Researcher: The target is LYR motif containing domain-containing protein from Spermatophyta, and the binder is a nanobody. Both are numbered sequentially along the chains shown, and the baseline begins as the starting design.

Target sequence: MVKGLVWATAEDLARNRPAILSLYRQILRCLNSPKLPLTLAARLAKKGEARAIFLLASEERSLHNIADLMDAGEYTISLLQKGEVP
Starting nanobody: QVQLVESGGGLVQAGGSLKVSCAASGRTDSIIRMAWFRQAPGKEREFVSGINSAGFIRYADSVKGRFTISRDNTKNTVSLQMDSLKPEDTAVYYCAAKDKANALKYGEEAFAYWGQGTQVTVSS

Modeller: Everything said here about structure or binding is a model's computed prediction, likely but not verified by experiment.

Researcher: The first mutant carries lysine 100 to leucine. This residue sits in the binder's CDR3, its side chain only grazing the target's Tyr75 and Ser78. What does the edit do?

Modeller: It is predicted to boost binding, so leucine 100 joins the baseline. The new side chain rests against the target's Glu74. A likely reason is that a greasy side chain gains more from this contact than lysine did from its loose one.

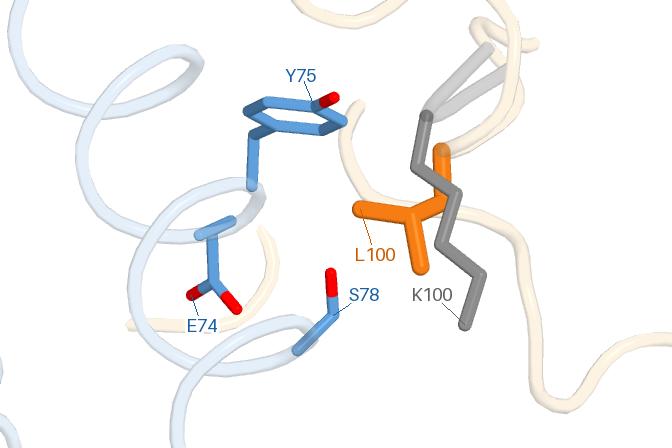
Lysine 100 to leucine, with the old side chain gray, the new one orange and the target's Glu74, Tyr75 and Ser78 blue. Only one of the repeated predictions is pictured each time, with dashes for its possible hydrogen bonds; the description keeps to bonds found in a majority of the models.

Researcher: Next is phenylalanine 56 to tyrosine, in CDR2. The phenylalanine is buried among the target's Asn16, Ile20, Leu63, Ile66, Ala67 and Met70. Does one added hydroxyl matter?

Modeller: Greatly, according to the model: the mutant ranks far worse, and the baseline keeps phenylalanine. The complex is no longer placed with confidence, so there are no new contacts to interpret. Perhaps the hydroxyl is poorly tolerated in such a largely nonpolar pocket.

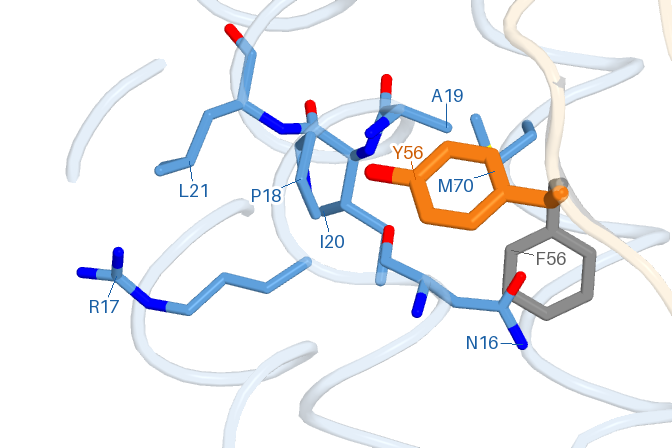
Phenylalanine 56 to tyrosine, laid onto the earlier design's pose, near the target's Asn16, Arg17, Pro18, Ala19, Ile20, Leu21 and Met70.

Researcher: Now leucine 104 to arginine, in CDR3. The leucine lies against the target's Ala72 and Tyr75. How does a long, charged replacement fare?

Modeller: It ranks about level with the baseline, which stays unchanged. Arginine keeps the contact with the target's Tyr75 but gives up Ala72. Its long carbon chain may stand in for much of the leucine's surface.

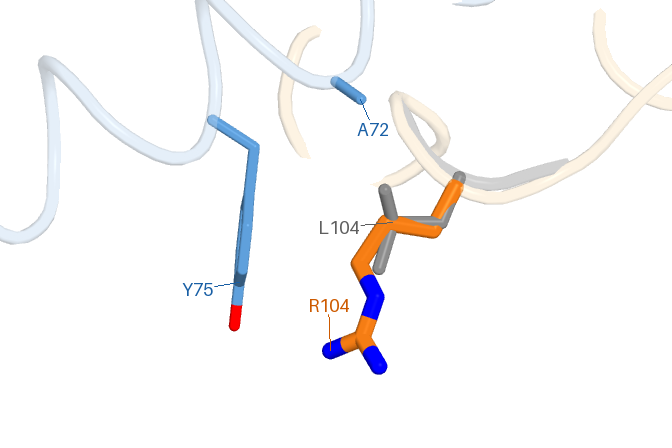
Leucine 104 to arginine, beside the target's Ala72 and Tyr75.

Researcher: Alanine 103 to glycine removes a single methyl group from CDR3, one that sits on the target's Tyr75. Is it missed?

Modeller: Apparently so: the edit is predicted to diminish binding, and alanine stays. Two contacts do appear, a backbone-to-backbone hydrogen bond with the target's Ala72 and a salt bridge from the binder's Lys98 to the target's Asp68. They don't make up the difference, possibly because glycine loses the methyl contact and loosens the loop.

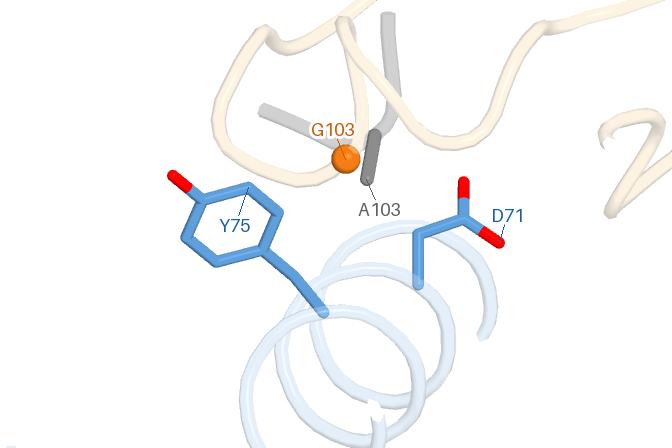
Alanine 103 to glycine, near the target's Asp71 and Tyr75.

Researcher: The next mutant has isoleucine 57 to threonine, in CDR2. There the binder's backbone hydrogen-bonds to the target's Asn16, while the isoleucine side chain has no listed contact of its own. What does threonine bring?

Modeller: This one ranks better, and threonine 57 enters the baseline alongside leucine 100. The backbone now hydrogen-bonds to both Arg15 and Asn16 of the target, and the threonine side chain adds a hydrogen bond to Arg15. The binder's Tyr59 also settles against Arg15. A polar side chain probably suits this polar patch better than a greasy one.

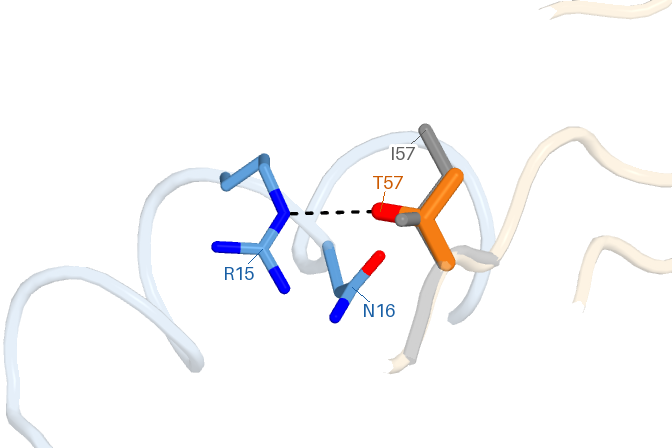
Isoleucine 57 to threonine, facing the target's Arg15 and Asn16.

Researcher: Back to position 103, with alanine 103 to arginine. In the current baseline the alanine makes only slight contact with the target's Asp71, Ala72 and Tyr75. Could a positive charge find Asp71?

Modeller: The prediction gives no support for that. Binding is expected to drop sharply, the complex has no reliable placement, and alanine remains in the baseline. The side chain may simply be too large for the space, whatever its charge could offer.

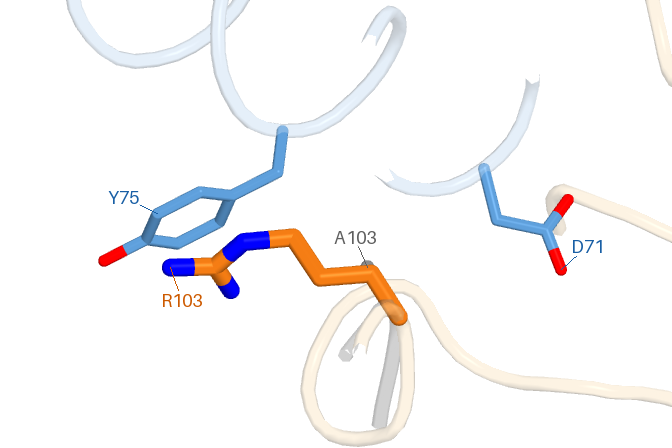
Alanine 103 to arginine, laid onto the earlier design's pose, near the target's Asp71 and Tyr75.

Researcher: Alanine 54 to tyrosine puts a large aromatic ring in CDR2, where the alanine meets only the target's Ala19. Is there room?

Modeller: There is, in the model. The edit is predicted to boost binding, and the baseline now holds leucine 100, threonine 57 and tyrosine 54. The tyrosine reaches Ala19, Ser22, Leu23, Met70 and Glu74 of the target. The broader, mostly nonpolar contact is the likely source of the gain.

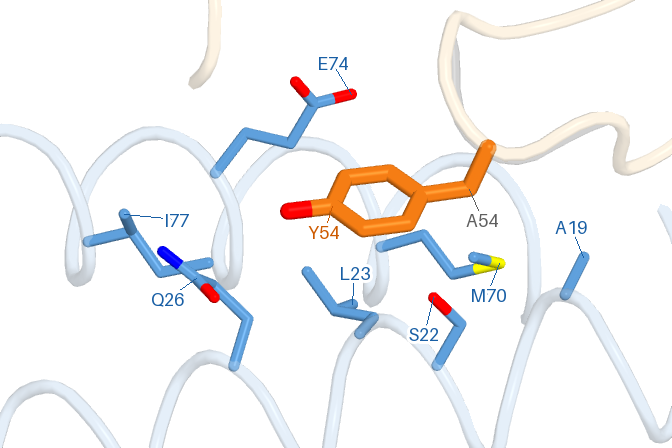
Alanine 54 to tyrosine, among the target's Ala19, Ser22, Leu23, Gln26, Met70, Glu74 and Ile77.

Researcher: Asparagine 52 to glutamate is also in CDR2. The asparagine lightly touches the target's Met70 and Glu74. What happens when it becomes acidic?

Modeller: The mutant ranks far worse, so asparagine stays. The glutamate's negative charge lies close to the target's Asp71, and repulsion between the two is the natural suspect. Elsewhere, the binder's Arg58 gains contact with Ala67 and its Leu100 with Tyr75, while its Asp61 loses Val6. The gains evidently don't rescue it.

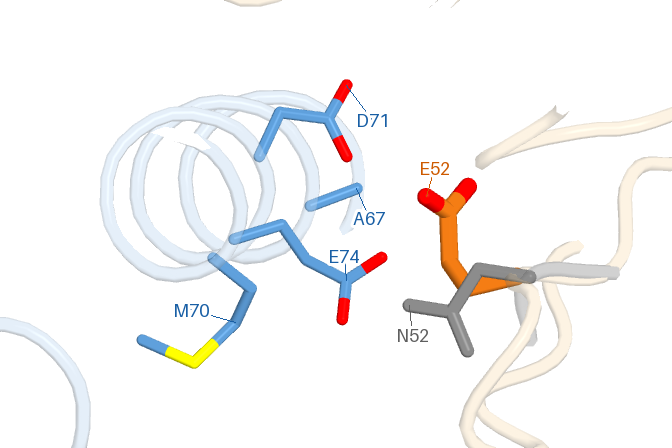
Asparagine 52 to glutamate, near the target's Ala67, Met70, Asp71 and Glu74.

Researcher: Position 103 again: alanine 103 to lysine. The alanine's contact is with the target's Tyr75. Does a slimmer positive side chain fit?

Modeller: Not well enough; this mutant is predicted to diminish binding, and the baseline is untouched. Lysine still meets Tyr75, but the binder's Leu104 loses both Ala72 and Tyr75, and its Tyr54 loses Met70. Small gains at the binder's Thr57 and Leu100 accompany this. Bulk at 103 may be crowding its neighbours.

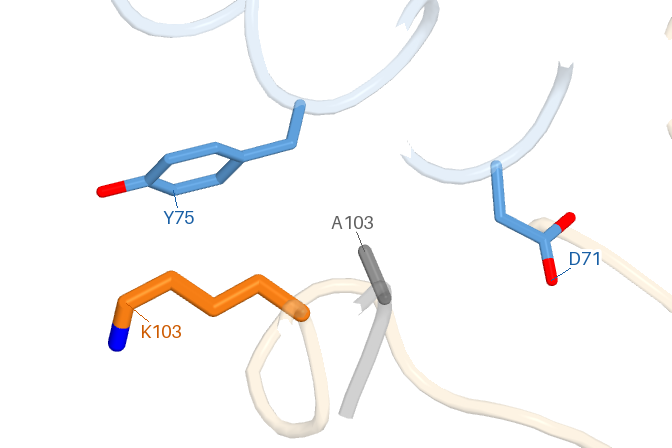
Alanine 103 to lysine, near the target's Asp71 and Tyr75.

Researcher: Arginine 58 to histidine comes next, at the end of CDR2. The arginine lies along the target's Leu63 and His64 and hydrogen-bonds to His64. Is that bond worth much?

Modeller: Seemingly not, since the mutant ranks about the same, and the baseline keeps arginine. Histidine touches Leu63 and Ala67 instead. The binder's Arg33 and Phe47 pick up Ala67 and His64, while its Tyr54, Tyr59 and Asp61 each lose a contact. These small exchanges may roughly cancel.

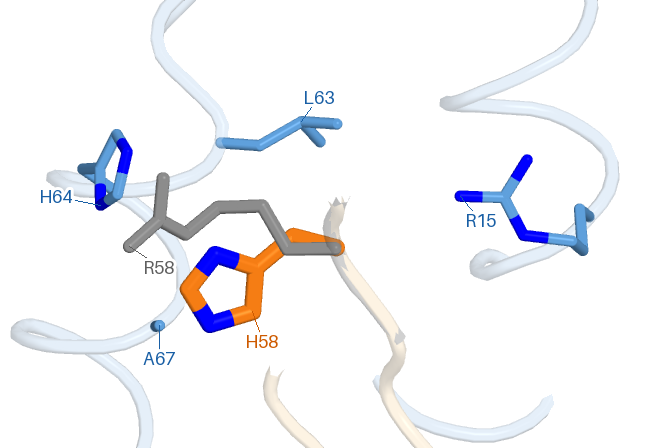
Arginine 58 to histidine, near the target's Arg15, Leu63, His64 and Ala67.

Researcher: Now tyrosine 54 to arginine, replacing the ring that covers Ala19, Ser22, Leu23, Met70 and Glu74 of the target. Glu74 is acidic, so might arginine do as well?

Modeller: It does much worse: predicted binding falls steeply, and tyrosine stays. The whole pose shifts, arginine finds no lasting contact with the target, and the binder's Ser53 loses its hydrogen bond to Glu74. A charged, flexible side chain is probably a poor stand-in for a ring on this largely nonpolar surface.

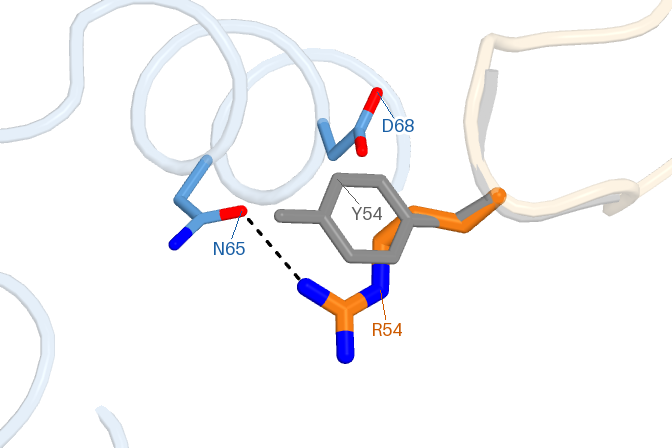
Tyrosine 54 to arginine, with the old binder laid onto the new pose, near the target's Asn65 and Asp68.

Researcher: Arginine 58 to glycine deletes the whole side chain that meets Leu63 and His64. Does the interface notice?

Modeller: Hardly. The mutant is predicted to bind about as well as the baseline, which doesn't change. Glycine has only faint contact with the target's Arg15 and Leu63. The binder's Arg33, Phe47 and Lys98 gain contacts with Ala67, His64 and Asp68, though its Tyr54 and Asp61 lose some. The arginine's own contacts may therefore contribute little overall.

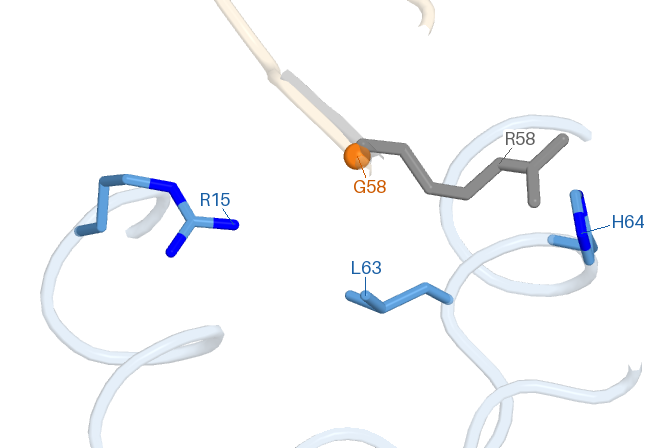
Arginine 58 to glycine, near the target's Arg15, Leu63 and His64.

Researcher: Threonine 57 to serine keeps the hydroxyl but drops a methyl. The threonine hydrogen-bonds to Arg15 through its side chain, and its backbone bonds to Arg15 and Asn16. What changes?

Modeller: Very little: the two rank level, and threonine is retained. All those hydrogen bonds persist, with only the contact between the binder's Tyr54 and the target's Met70 lost. The shared hydroxyl probably explains the match.

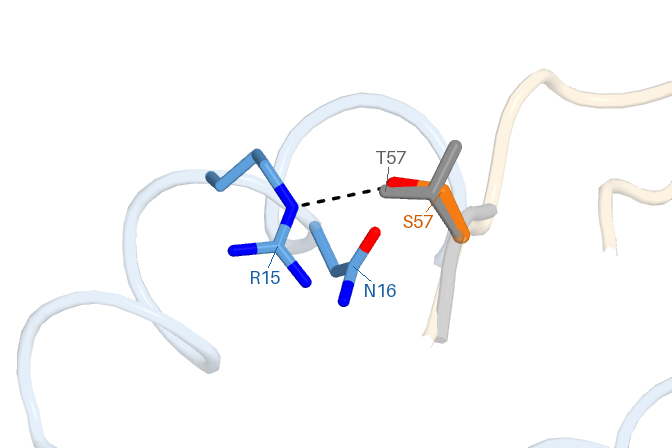
Threonine 57 to serine, facing the target's Arg15 and Asn16.

Researcher: Lysine 98 to histidine is in CDR3. The lysine lies against the target's Asp71 and forms a salt bridge with it. Can histidine replace that?

Modeller: No, by this prediction. The mutant ranks far worse, and lysine stays. Histidine still hydrogen-bonds to Asp71, but the salt bridge is gone, as is the hydrogen bond between the binder's Arg58 and His64. Histidine is often uncharged near neutral pH, so a weaker attraction to the acid is the probable cause.

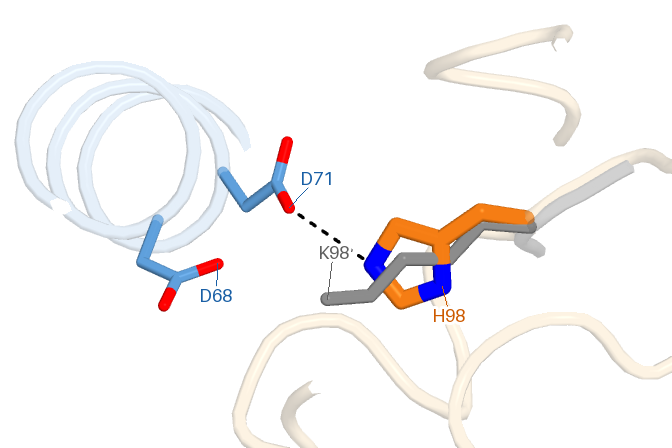
Lysine 98 to histidine, near the target's Asp68 and Asp71.

Researcher: Leucine 100 to isoleucine merely rearranges the carbons of a side chain that touches Glu74 and Ser78. Does shape matter here?

Modeller: No real difference is predicted, and leucine remains in the baseline. Isoleucine meets the target's Glu74 and Tyr75, while the binder's Tyr54 loses Met70. Similar size and greasiness likely account for the tie.

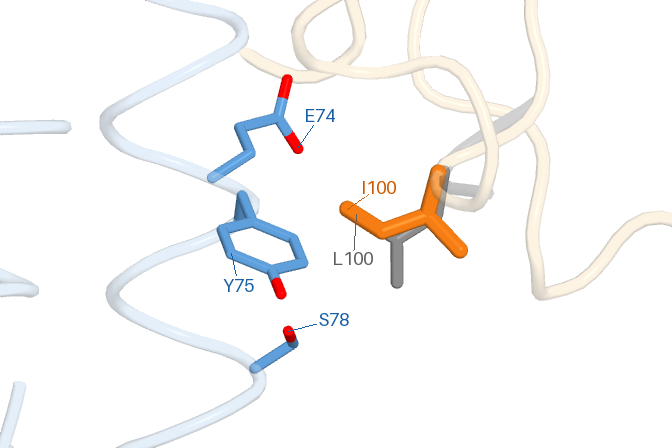
Leucine 100 to isoleucine, near the target's Glu74, Tyr75 and Ser78.

Researcher: Arginine 58 to lysine keeps the positive charge beside Leu63 and His64. How does it rank?

Modeller: On a par with the baseline, which again stands. Lysine preserves the contacts with both target residues, including the hydrogen bond to His64, and adds Ala67. The two side chains are alike in charge and length, so a tie is unsurprising.

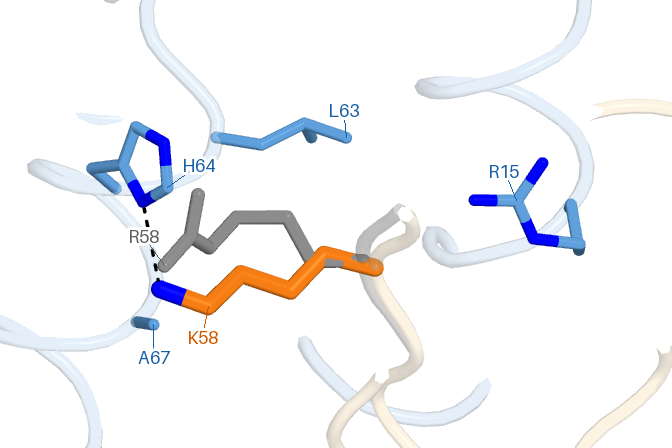
Arginine 58 to lysine, near the target's Arg15, Leu63, His64 and Ala67.

Researcher: Tyrosine 54 to serine swaps the ring for a small polar group. What remains of its five contacts?

Modeller: Only the one with the target's Ala19. The mutant ranks worse, and tyrosine stays. Losing so much contact surface is the simplest explanation.

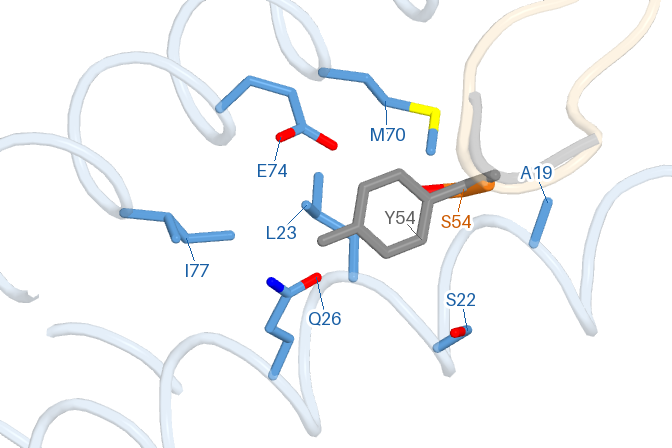
Tyrosine 54 to serine, among the target's Ala19, Ser22, Leu23, Gln26, Met70, Glu74 and Ile77.

Researcher: Last, glycine 55 to asparagine, in CDR2, where the glycine just brushes the target's Asn16 and Ala19. Does a side chain help?

Modeller: It neither helps nor hurts in the prediction, so glycine is kept. Asparagine brushes the same two residues, and the binder's Arg58 loses its hydrogen bond to His64. With so little new contact, a level result is plausible.

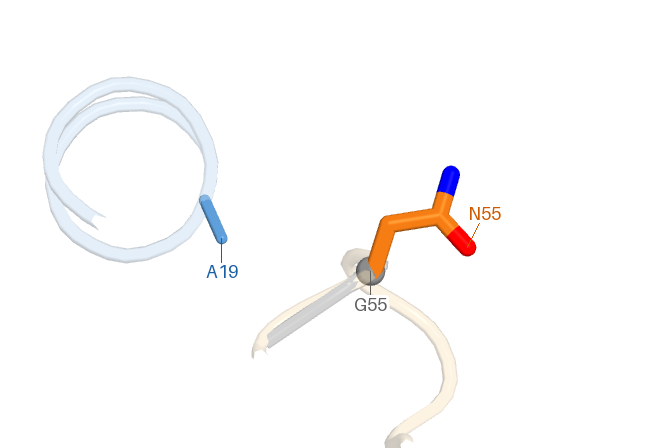
Glycine 55 to asparagine, near the target's Ala19.

Researcher: Which design is best overall, then?

Modeller: The baseline as it now stands, with leucine 100, threonine 57 and tyrosine 54. It is predicted to bind far better than the starting design.

Final nanobody: QVQLVESGGGLVQAGGSLKVSCAASGRTDSIIRMAWFRQAPGKEREFVSGINSYGFTRYADSVKGRFTISRDNTKNTVSLQMDSLKPEDTAVYYCAAKDLANALKYGEEAFAYWGQGTQVTVSS

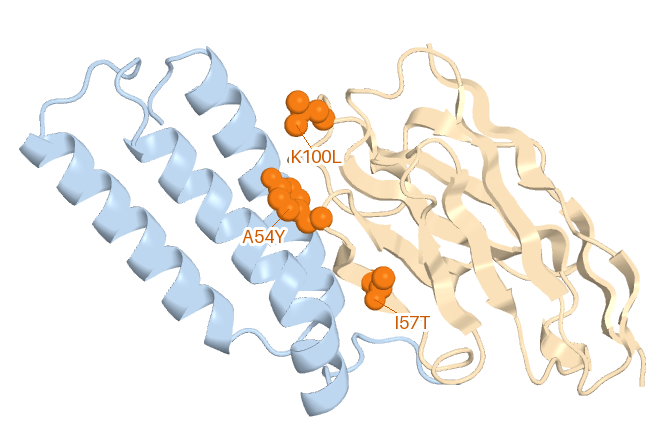
The whole final complex, with the target pale blue, the binder pale orange and the side chains that differ from the start shown as orange spheres.

Researcher: What does this target want from a binder?

Modeller: The predictions favor a nonpolar core flanked by well-placed charge. Position 56 wants phenylalanine, set among the target's Ile20, Leu63, Ile66 and Met70; even tyrosine fails there. Position 54 wants a broad aromatic ring, with alanine, serine and arginine all ranking lower. Position 100 suits a greasy, branched side chain, either leucine or isoleucine.

For the target's acidic patch, keep lysine at 98 to pair with Asp71, and avoid an acid at 52. The binder's Arg33 also bridges Asp68 and Asp71, though no edit tests it. At 57, a small hydroxyl side chain suits the target's Arg15. Position 103 wants alanine: glycine, lysine and arginine all rank lower.

Positions 55, 58 and 104 look tolerant of the changes tried, so they offer freedom more than predicted gains. A contact seen in the model isn't always one that matters: arginine 58 can lose its side chain at no predicted cost.